Substitutions in a nanobody against a putative pterin-4-alpha-carbinolamine dehydratase

The target is a putative pterin-4-alpha-carbinolamine dehydratase from Streptomyces solincola: MGTLAADEVRHRLETMPGWVSDGAGLSKVFRSESFDMSIDFVVAVAELCVEANHHPDLHVRDKRLVTVVFRTRRYGSVTAVDFDLARRVDALFHRMNAI

The starting nanobody, numbered sequentially along its chain: QVQLQESGGGLVQAGGSLRLSCAASGSISRFIFVGWYRQAPGKQRELVAHSFIGGATKYADSVKGRFTISRDNAKNTVYLQMNSLKPEDTAVYYCNADTIPGSPGVPEYWGQGTQVTVSS

Folding the sequences together gives this model.
């Protein structure tokens, strides 16, 4: 698993609103409807990432703001796995809030 | 593959109550959400309620305060308690469950439906 070139990272981000790269990882802030929904989202993201054996940083702030951060412990930029999981997190959030 | 089977529908007078059950053939503990939809004749299927993996619930405005969704993971069963029923609640009610979206080989699951008829 290797890192992605800067052009490839930029290209992939064009289709992923709200995700930003700081060179070492990907992050996005999600605004939930309530604290309970923030916790449920965290639980769902945890389930997704444990299954993939790829563990993000998860931050809950101000009850309704959840930050999901995928980063590698190695030097370099983000990986294709980081992007795959980020897309799945977006789909998860959408499904939970489509009600 | 999980199969969902609804039961508990029937004919009831307005103001009455029914409890719908949705039995799953496998574990529901890892489902991101489970829920109920309904479809009245000539209308689009609409969401009634969702129960999320962490315990949060959501309801359509038309049923809020009257319907309660719950799940029993040990019995692999989802319930919809329907109180203060109105003729407008007449529909086929479907159980729905979903796992991690976009996971290969893990489809969205639907039951066959159970008829609820509320007479005035």
């Amino acid at each position: 698993m290797g890192t992605l070139a800067a052009d490839e990272v930029r290209h992939r981000l064009e289709t992923m609103p709200g995700w930003v790269s700081d060179g070492a990882g990907l992050s996005k802030v999600f605004r939930s409807e309530s604290f309970d929904m923030s916790i449920d989202f965290v639980v769902a993201v945890a389930e997704l990432c444990v299954e993939a054996n790829h563990h993000p940083d998860l931050h809950v702030r101000d009850k309704r703001l959840v930050t999901v951060v995928f980063r590698t412990r190695r030097y370099g930029s983000v990986t294709a796995v980081d992007f795959d999981l980020a897309r799945r997190v977006d789909a998860l959030f959408h499904r939970m809030n489509a009600i | 593959q999980v199969q969902l089977q609804e039961s508990g529908g029937g004919l009831v007078q307005a103001g009455g109550s029914l409890r719908l059950s949705c039995a799953a053939s496998g574990s529901i503990s890892r489902f991101i959400f489970v829920g109920w939809y309904r479809q009245a004749p000539g209308k689009q299927r609409e969401l009634v309620a969702h129960s999320f993996i962490g315990g949060a619930t959501k309801y359509a405005d038309s049923v809020k305060g009257r319907f309660t969704i719950s799940r029993d993971n040990a019995k692999n069963t989802v319930y919809l308690q329907m109180n203060s029923l109105k003729p407008e609640d007449t529909a086929v009610y479907y159980c729905n469950a979903d796992t991690i979206p976009g996971s290969p080989g893990v489809p969205e699951y639907w039951g066959q439906g159970t008829q609820v008829t509320v007479s005035s």

All the structures and binding effects here are computed predictions, and none has been measured.

1. In the binder's CDR2, Phe52 rests against target Met37, Asp40 and Met96, and Ile53 against target Val43. So if I introduce Phe52 to Tyr and Ile53 to Pro, does predicted binding go down? Yes, it drops, and the starting design remains the running best. No reliable bound arrangement emerges. Proline may distort the loop, or the added hydroxyl may fit poorly.

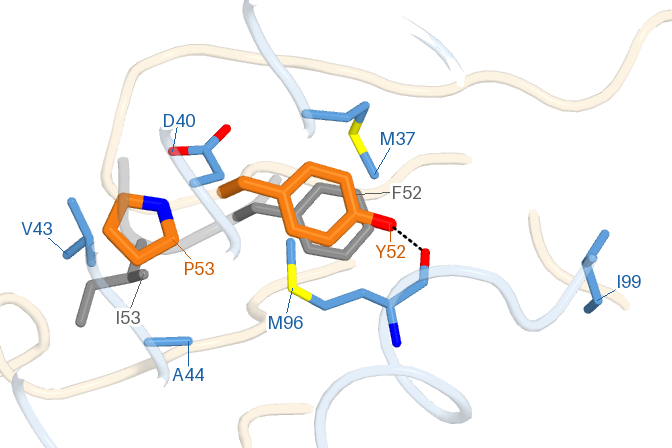
Phe52 to Tyr and Ile53 to Pro near target Met37, Asp40, Val43 and Met96, with old side chains gray, new ones orange and target residues blue. Only one of the repeated predictions is pictured each time, with dashes for its possible hydrogen bonds; the discussion ignores those that don't recur across predictions.

2. Binder Gly54 makes a backbone hydrogen bond to target Asp40, while Pro104 in CDR3 has no steady partner. Can you tell me whether Gly54 to Val with Pro104 to Gly damages the interface? No, predicted binding benefits greatly, and this becomes the running best. Val54 keeps the bond and nestles against target Ile39, Asp40 and Val43, while Gly104 finds no steady partner. Covering that helix with a nonpolar side chain probably helps, though neither substitution is tested alone.

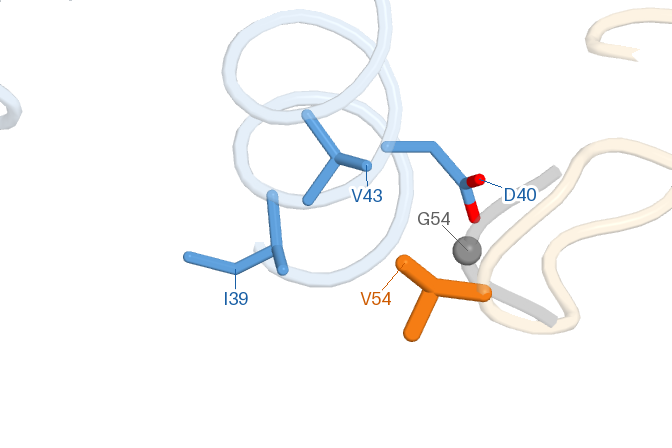
Gly54 to Val beside target Ile39, Asp40 and Val43.

3. In CDR3, Asp98 forms a salt bridge with target Arg95, Pro101 leans on target Leu92, and Gly105 grazes target Ala91 and Arg95. Would adopting Asp98 to Leu, Pro101 to Gly and Gly105 to Arg improve our hit? Yes, it is a predicted improvement, and all three carry forward. Leu98 lies along target Arg95, while Gly101 and Arg105 only brush the target. The binder shifts, its Arg30 pairing with target Glu47 and its Tyr37 hydrogen bonding to target Arg95. This reseating may outweigh the lost salt bridge.

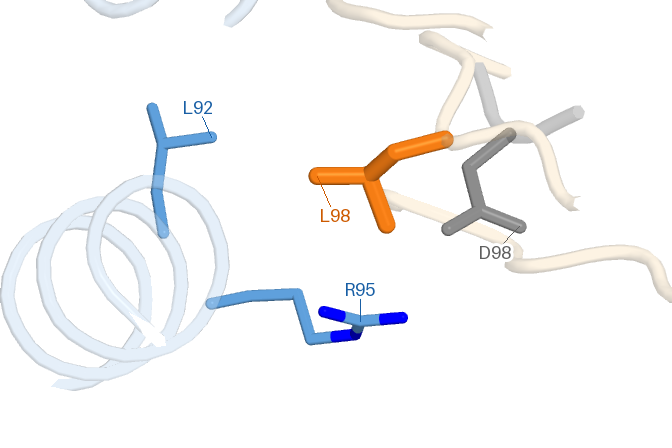
Asp98 to Leu beside target Leu92 and Arg95.

4. Binder Lys58 hydrogen bonds to the backbone of target Asn97 and Ala98, and binder Asn96 and Leu98 both engage target Arg95. With Lys58 to Trp, Asn96 to Gln and Leu98 to Asp, is affinity gained or lost? Much predicted affinity is lost, so the running best stands. Without a dependable model of the complex, contacts cannot tell us which substitution is responsible.

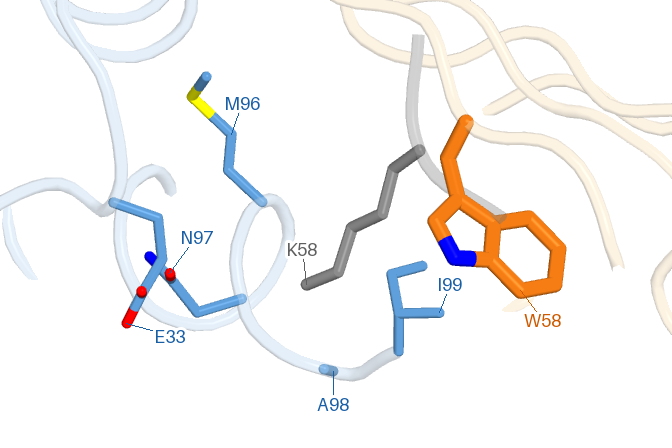
Lys58 to Trp near target Glu33, Asn97 and Ala98.

5. Binder Ile53 touches target Val43 and bonds through its backbone to target Asp40. Binder Gly104 bonds likewise to target Arg88, and binder Glu108 pairs with target Arg95. If I introduce Ile53 to Gly, Gly104 to Pro and Glu108 to Asp, does predicted binding go down? Yes, it drops sharply, and none is kept. The binder has no convincing placement. Perhaps glycine gives up useful nonpolar contact and the shorter aspartate reaches its partner less easily.

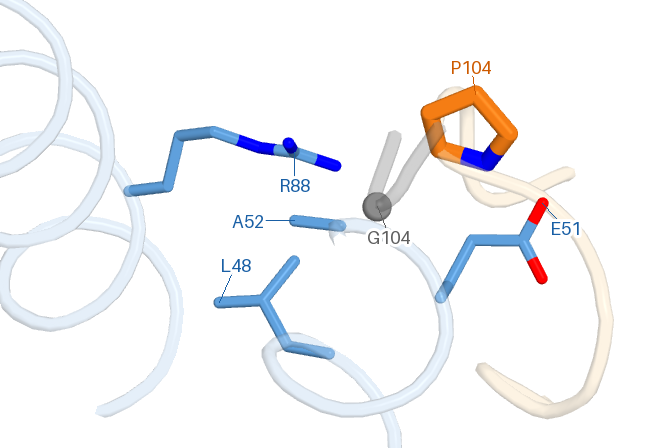
Gly104 to Pro near target Glu51, Ala52 and Arg88.

6. Binder Gly101 skims target Glu51, and binder Gly104 has its backbone bond to target Arg88. Would you say that Gly101 to Asp with Gly104 to Leu damages the interface? Yes, modelled binding suffers, and both glycines stay. Leu104 keeps the bond and lies against target Glu51, Ala52 and Arg88, but binder Asn96 and Ser103 lose hydrogen bonds. Asp101 also brings a negative charge near target Glu51, so the added contact may cost more than it returns.

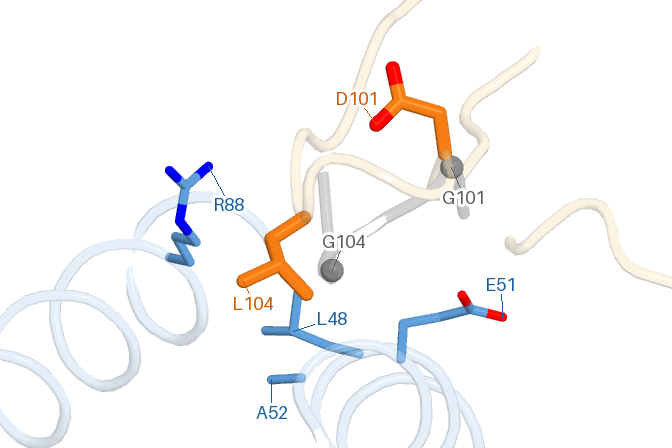
Gly104 to Leu and Gly101 to Asp near target Glu51, Ala52 and Arg88.

7. Binder Phe52 sits against target Met37, Asp40 and Met96, with binder Ile53 on target Val43. Would swapping the running best for the variant with Phe52 to His and Ile53 to Leu improve our hit? No, it is a large predicted setback. No trustworthy complex appears. A smaller, more polar ring may suit the methionines poorly, though leucine's different branching could also matter.

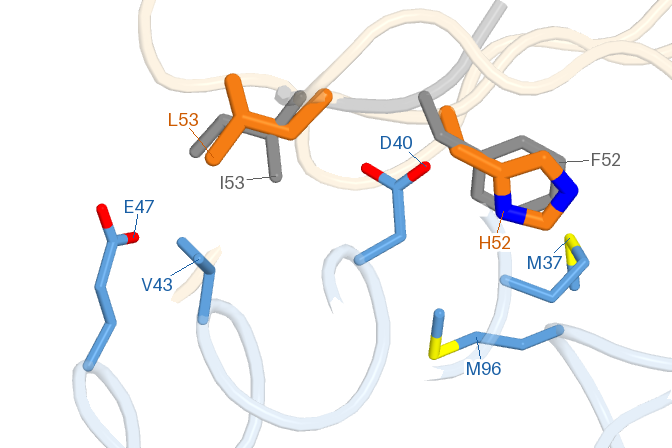
Phe52 to His and Ile53 to Leu near target Met37, Asp40, Val43 and Met96.

8. Phe33 in CDR1 contacts target Arg95 and Met96, sharing that methionine with binder Phe52. Does the variant with Phe33 to Leu and Phe52 to Tyr gain or lose affinity? It loses predicted affinity and is set aside. Tyr52 retains the old ring's contacts and adds a hydrogen bond to the backbone of target Met96, but Leu33 no longer reaches target Arg95. That lost contact, or the cost of burying a hydroxyl, may outweigh the new bond.

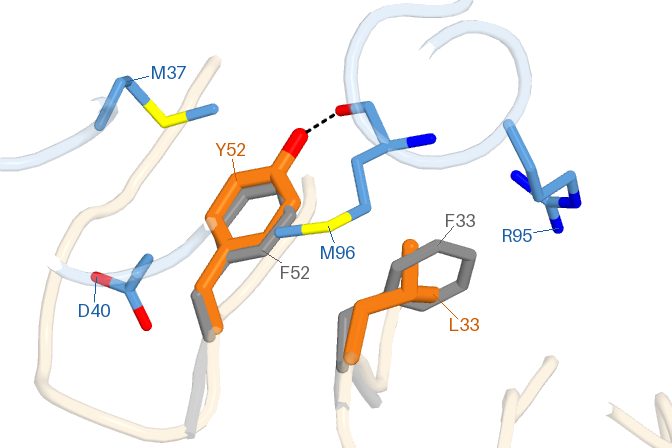
Phe52 to Tyr and Phe33 to Leu near target Met37, Arg95 and Met96.

9. Binder Lys58 bonds to the backbone of target Asn97 and Ala98, while binder Ile100 lies across target Glu47, Leu48 and Glu51. So if I introduce Lys58 to Ser and Ile100 to Phe, does computed binding go down? Yes, steeply, and the running best stays. Ser58 has no lasting contact. Phe100 additionally reaches target Ala44, but binder Ile32 loses its hold there, suggesting that the larger ring crowds a neighbor.

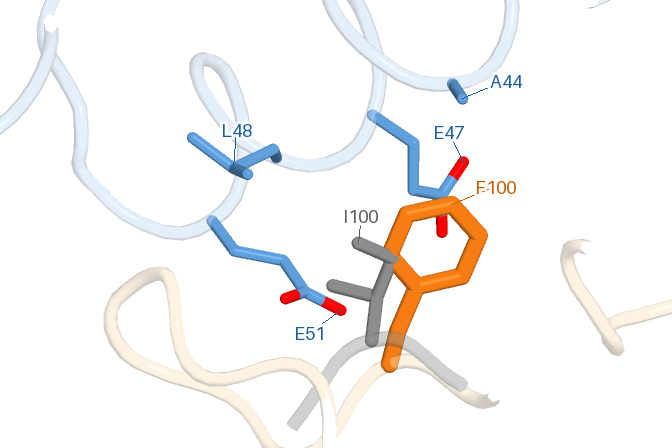
Ile100 to Phe beside target Ala44, Glu47, Leu48 and Glu51.

10. Take binder Ile100 again, on that same helix, and binder Gly104, bonded to target Arg88. Can you tell me whether Ile100 to Ala with Gly104 to His damages the interface? Yes, binding is expected to suffer badly, and neither is kept. Ala100 reaches only target Glu47, and His104 loses the backbone bond, merely brushing target Asp84 and Arg88. Alanine seems too short to cover the helix, and histidine may unsettle the loop.

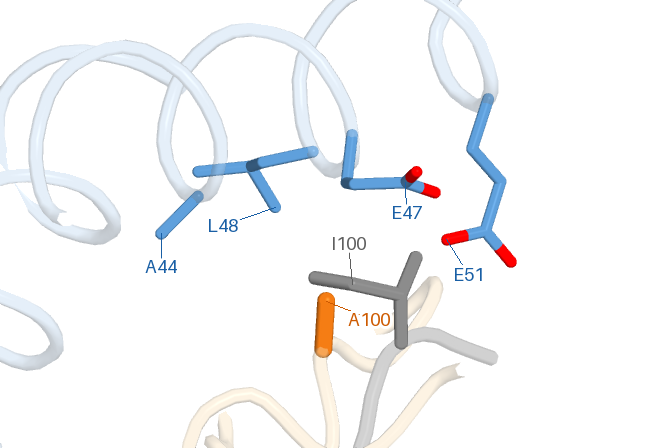
Ile100 to Ala beside target Glu47, Leu48 and Glu51.

11. Binder Phe52 meets target Met37, Asp40 and Met96, binder Leu98 meets target Arg95, and binder Arg105 grazes target Arg88. Would adopting Phe52 to Trp, Leu98 to Phe and Arg105 to Ser improve our hit? No, the prediction is a major setback. Trp52 trades target Met37 for Arg95, Phe98 adds target Leu92, and Ser105 stays peripheral. Binder Ile32, Phe33 and Tyr37 all lose contacts, so the bigger rings may displace their neighbors.

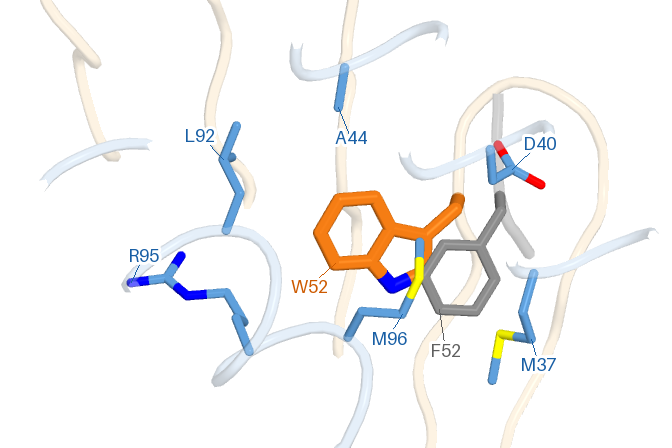
Phe52 to Trp near target Met37, Asp40, Arg95 and Met96.

12. Binder Lys58 still holds the backbone at the target's tail, and binder Ile100 covers target Glu47, Leu48 and Glu51. With Lys58 to Phe and Ile100 to Gly, is affinity gained or lost? Predicted affinity falls greatly, leaving the running best in place. Phe58 only skims target Ile99, and Gly100 makes no steady contact. As with alanine, leaving the helix uncovered is a plausible cost.

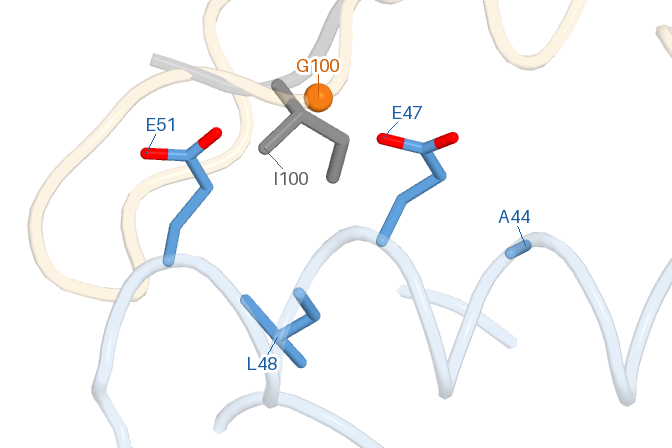
Ile100 to Gly beside target Glu47, Leu48 and Glu51.

13. Binder Phe52 spans target Met37, Asp40 and Met96, and binder Glu108 forms a salt bridge with target Arg95. If I introduce Phe52 to Ser and Glu108 to Asp, does predicted binding go down? Yes, it drops heavily, and both are discarded. The binder cannot be placed with confidence. Serine probably cannot replace the ring's nonpolar surface, but Asp108 also appears in trial 5 and may share the blame.

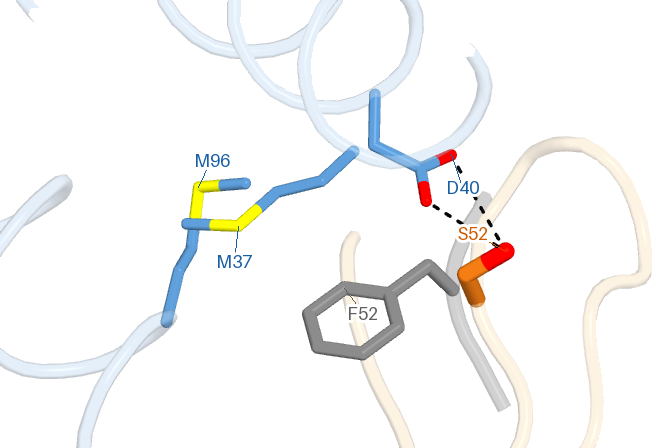
Phe52 to Ser near target Met37, Asp40 and Met96.

14. Binder Ile53 touches target Val43, and the backbones of binder Ile53 and Ser103 bond to target Asp40 and Arg88, respectively. Would you say that Ile53 to Arg with Ser103 to Gly damages the interface? No, modelled binding benefits, and this becomes the running best. Those contacts all survive, and Arg53 adds a salt bridge to target Glu47. Its long stem probably stands in for isoleucine while its charged tip reaches the acid, although Gly103 may contribute too.

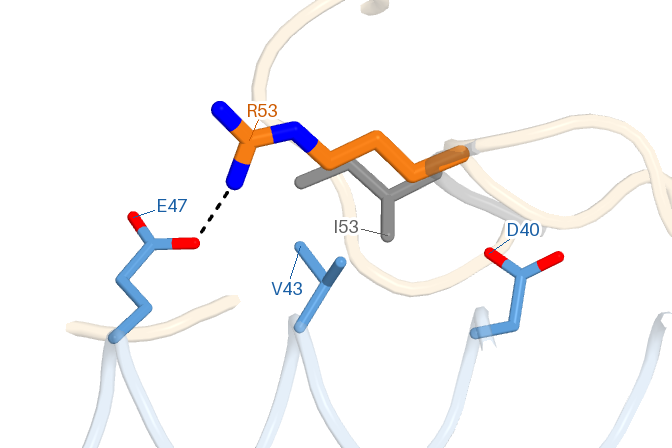
Ile53 to Arg beside target Asp40, Val43 and Glu47.

15. Binder Ile32 contacts target Ala44 and Met96, binder Lys58 now bonds to target Glu33 and Asn97, and binder Gly102 grazes target Glu51. Would switching to Ile32 to Val, Lys58 to Asn and Gly102 to Pro improve our hit? No, it is predicted to be a lateral change, and the running best stays. Val32 and Pro102 keep the old contacts, while Asn58 has no steady partner. The lysine thus looks dispensable here, which hints that binder position 100 drives the losses in trials 9 and 12.

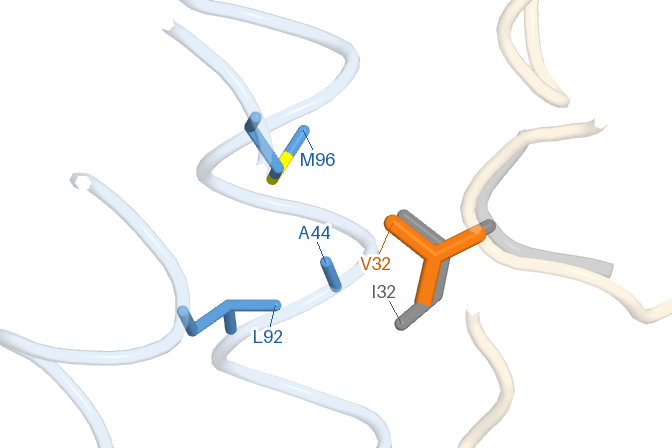
Ile32 to Val near target Ala44, Leu92 and Met96.

16. Binder Arg30 and Gly101 lightly touch target Glu47 and Glu51, respectively, and binder Leu98 lies along target Arg95. Does the variant with Arg30 to Ser, Leu98 to Asp and Gly101 to Pro gain or lose affinity? It loses a great deal of predicted affinity and is dropped. Asp98 regains its salt bridge, but Ser30 has no steady partner, binder Gly104 loses its backbone bond, and binder Val54 and Ile100 lose contacts. Pro101, only grazing the target, may stiffen CDR3 into a less suitable shape.

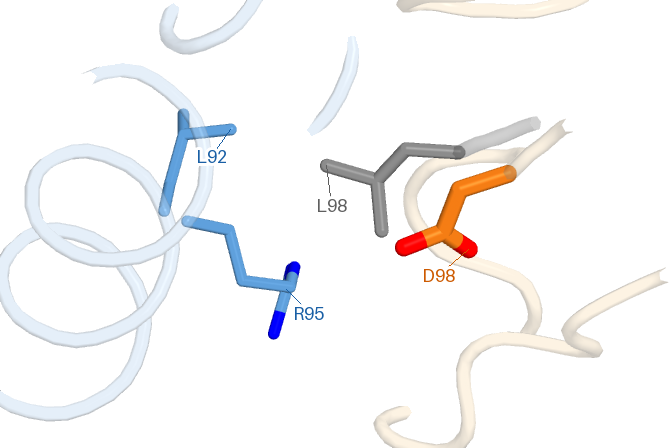
Leu98 to Asp beside target Leu92 and Arg95.

17. Binder Ile32 rests on target Ala44 and Met96, and binder Val106 on target Leu48. So if I introduce Ile32 to Val and Val106 to Leu, does predicted binding go down? No, it holds about steady, and the running best is unchanged. Both new residues add target Leu92, and Leu106 also reaches target Ala91. However, binder Leu98 and Glu108 sit less closely against target Arg95, so gains and losses may cancel.

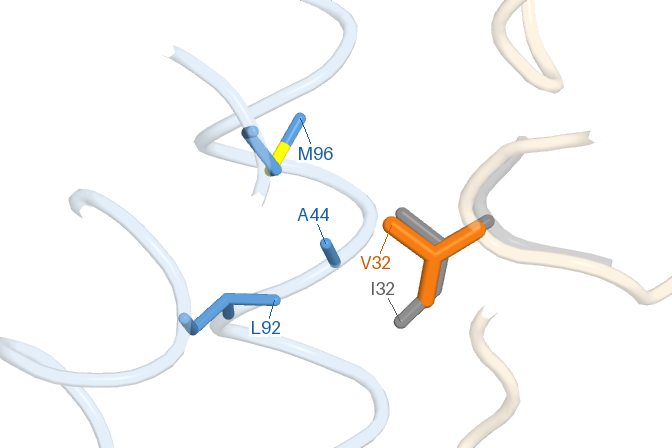
Ile32 to Val beside target Ala44, Leu92 and Met96.

18. Binder Ile32 has those same nonpolar partners, and binder Phe33 leans on target Arg95. Can you tell me whether Ile32 to Asp with Phe33 to Ile damages the interface? Yes, computed binding suffers severely, and neither is kept. Asp32 ends up near target Glu47, and Ile33 contacts target Met96 instead of Arg95. Repulsion between the acids and lost nonpolar contact are likely causes.

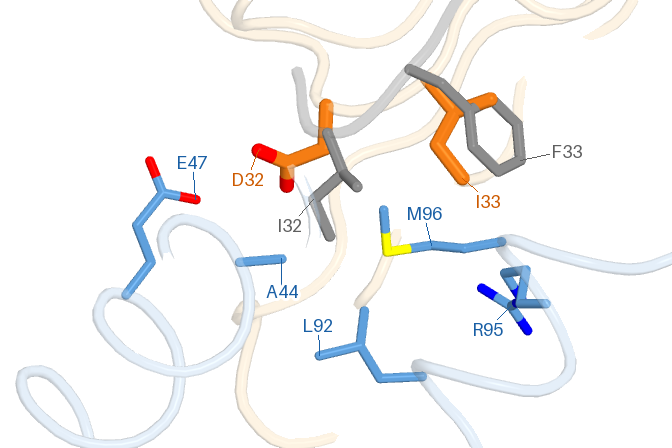
Ile32 to Asp and Phe33 to Ile near target Ala44, Glu47, Arg95 and Met96.

The overall best is the design from trial 14, predicted to bind far better than the start. It carries Ile53 to Arg, Gly54 to Val, Asp98 to Leu, Pro101 to Gly, Ser103 to Gly, Pro104 to Gly and Gly105 to Arg.

Its sequence is: QVQLQESGGGLVQAGGSLRLSCAASGSISRFIFVGWYRQAPGKQRELVAHSFRVGATKYADSVKGRFTISRDNAKNTVYLQMNSLKPEDTAVYYCNALTIGGGGRVPEYWGQGTQVTVSS

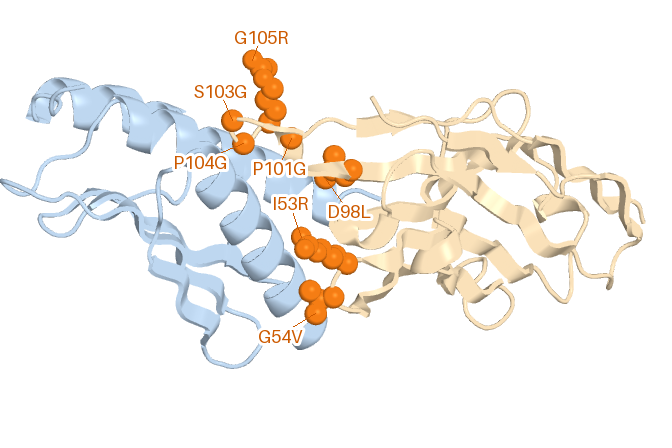
The whole final complex, with the target pale blue, the binder pale orange and side chains that differ from the start as orange spheres.

So what does this target want? Because substitutions come in groups, each preference is an inference. In CDR2, the predictions favor Phe52 against target Met37 and Met96, Arg53 reaching target Glu47, and a compact nonpolar Val54 over target Ile39 and Val43. The backbone of binder residues 53 to 56 bonds to target Asp40.

Around target Arg95, they favor a mixed setting from the binder: nonpolar Phe33 and Leu98, hydrogen bonds from Tyr37 and Asn96, and a salt bridge from Glu108. They also favor a medium aliphatic side chain at binder position 100, over target Leu48, and a glycine-rich CDR3 whose backbone meets target Arg88. Binder position 32 accepts isoleucine or valine, 106 accepts valine or leucine, and 58 can give up its lysine for asparagine.

The predictions disfavor variants that replace binder Phe33 or Phe52, shrink Ile100 or make it aromatic, shorten Glu108, replace Gly104, or put aspartate at binder position 32, 98 or 101. An added contact appears to help only when the rest of the interface stays well seated.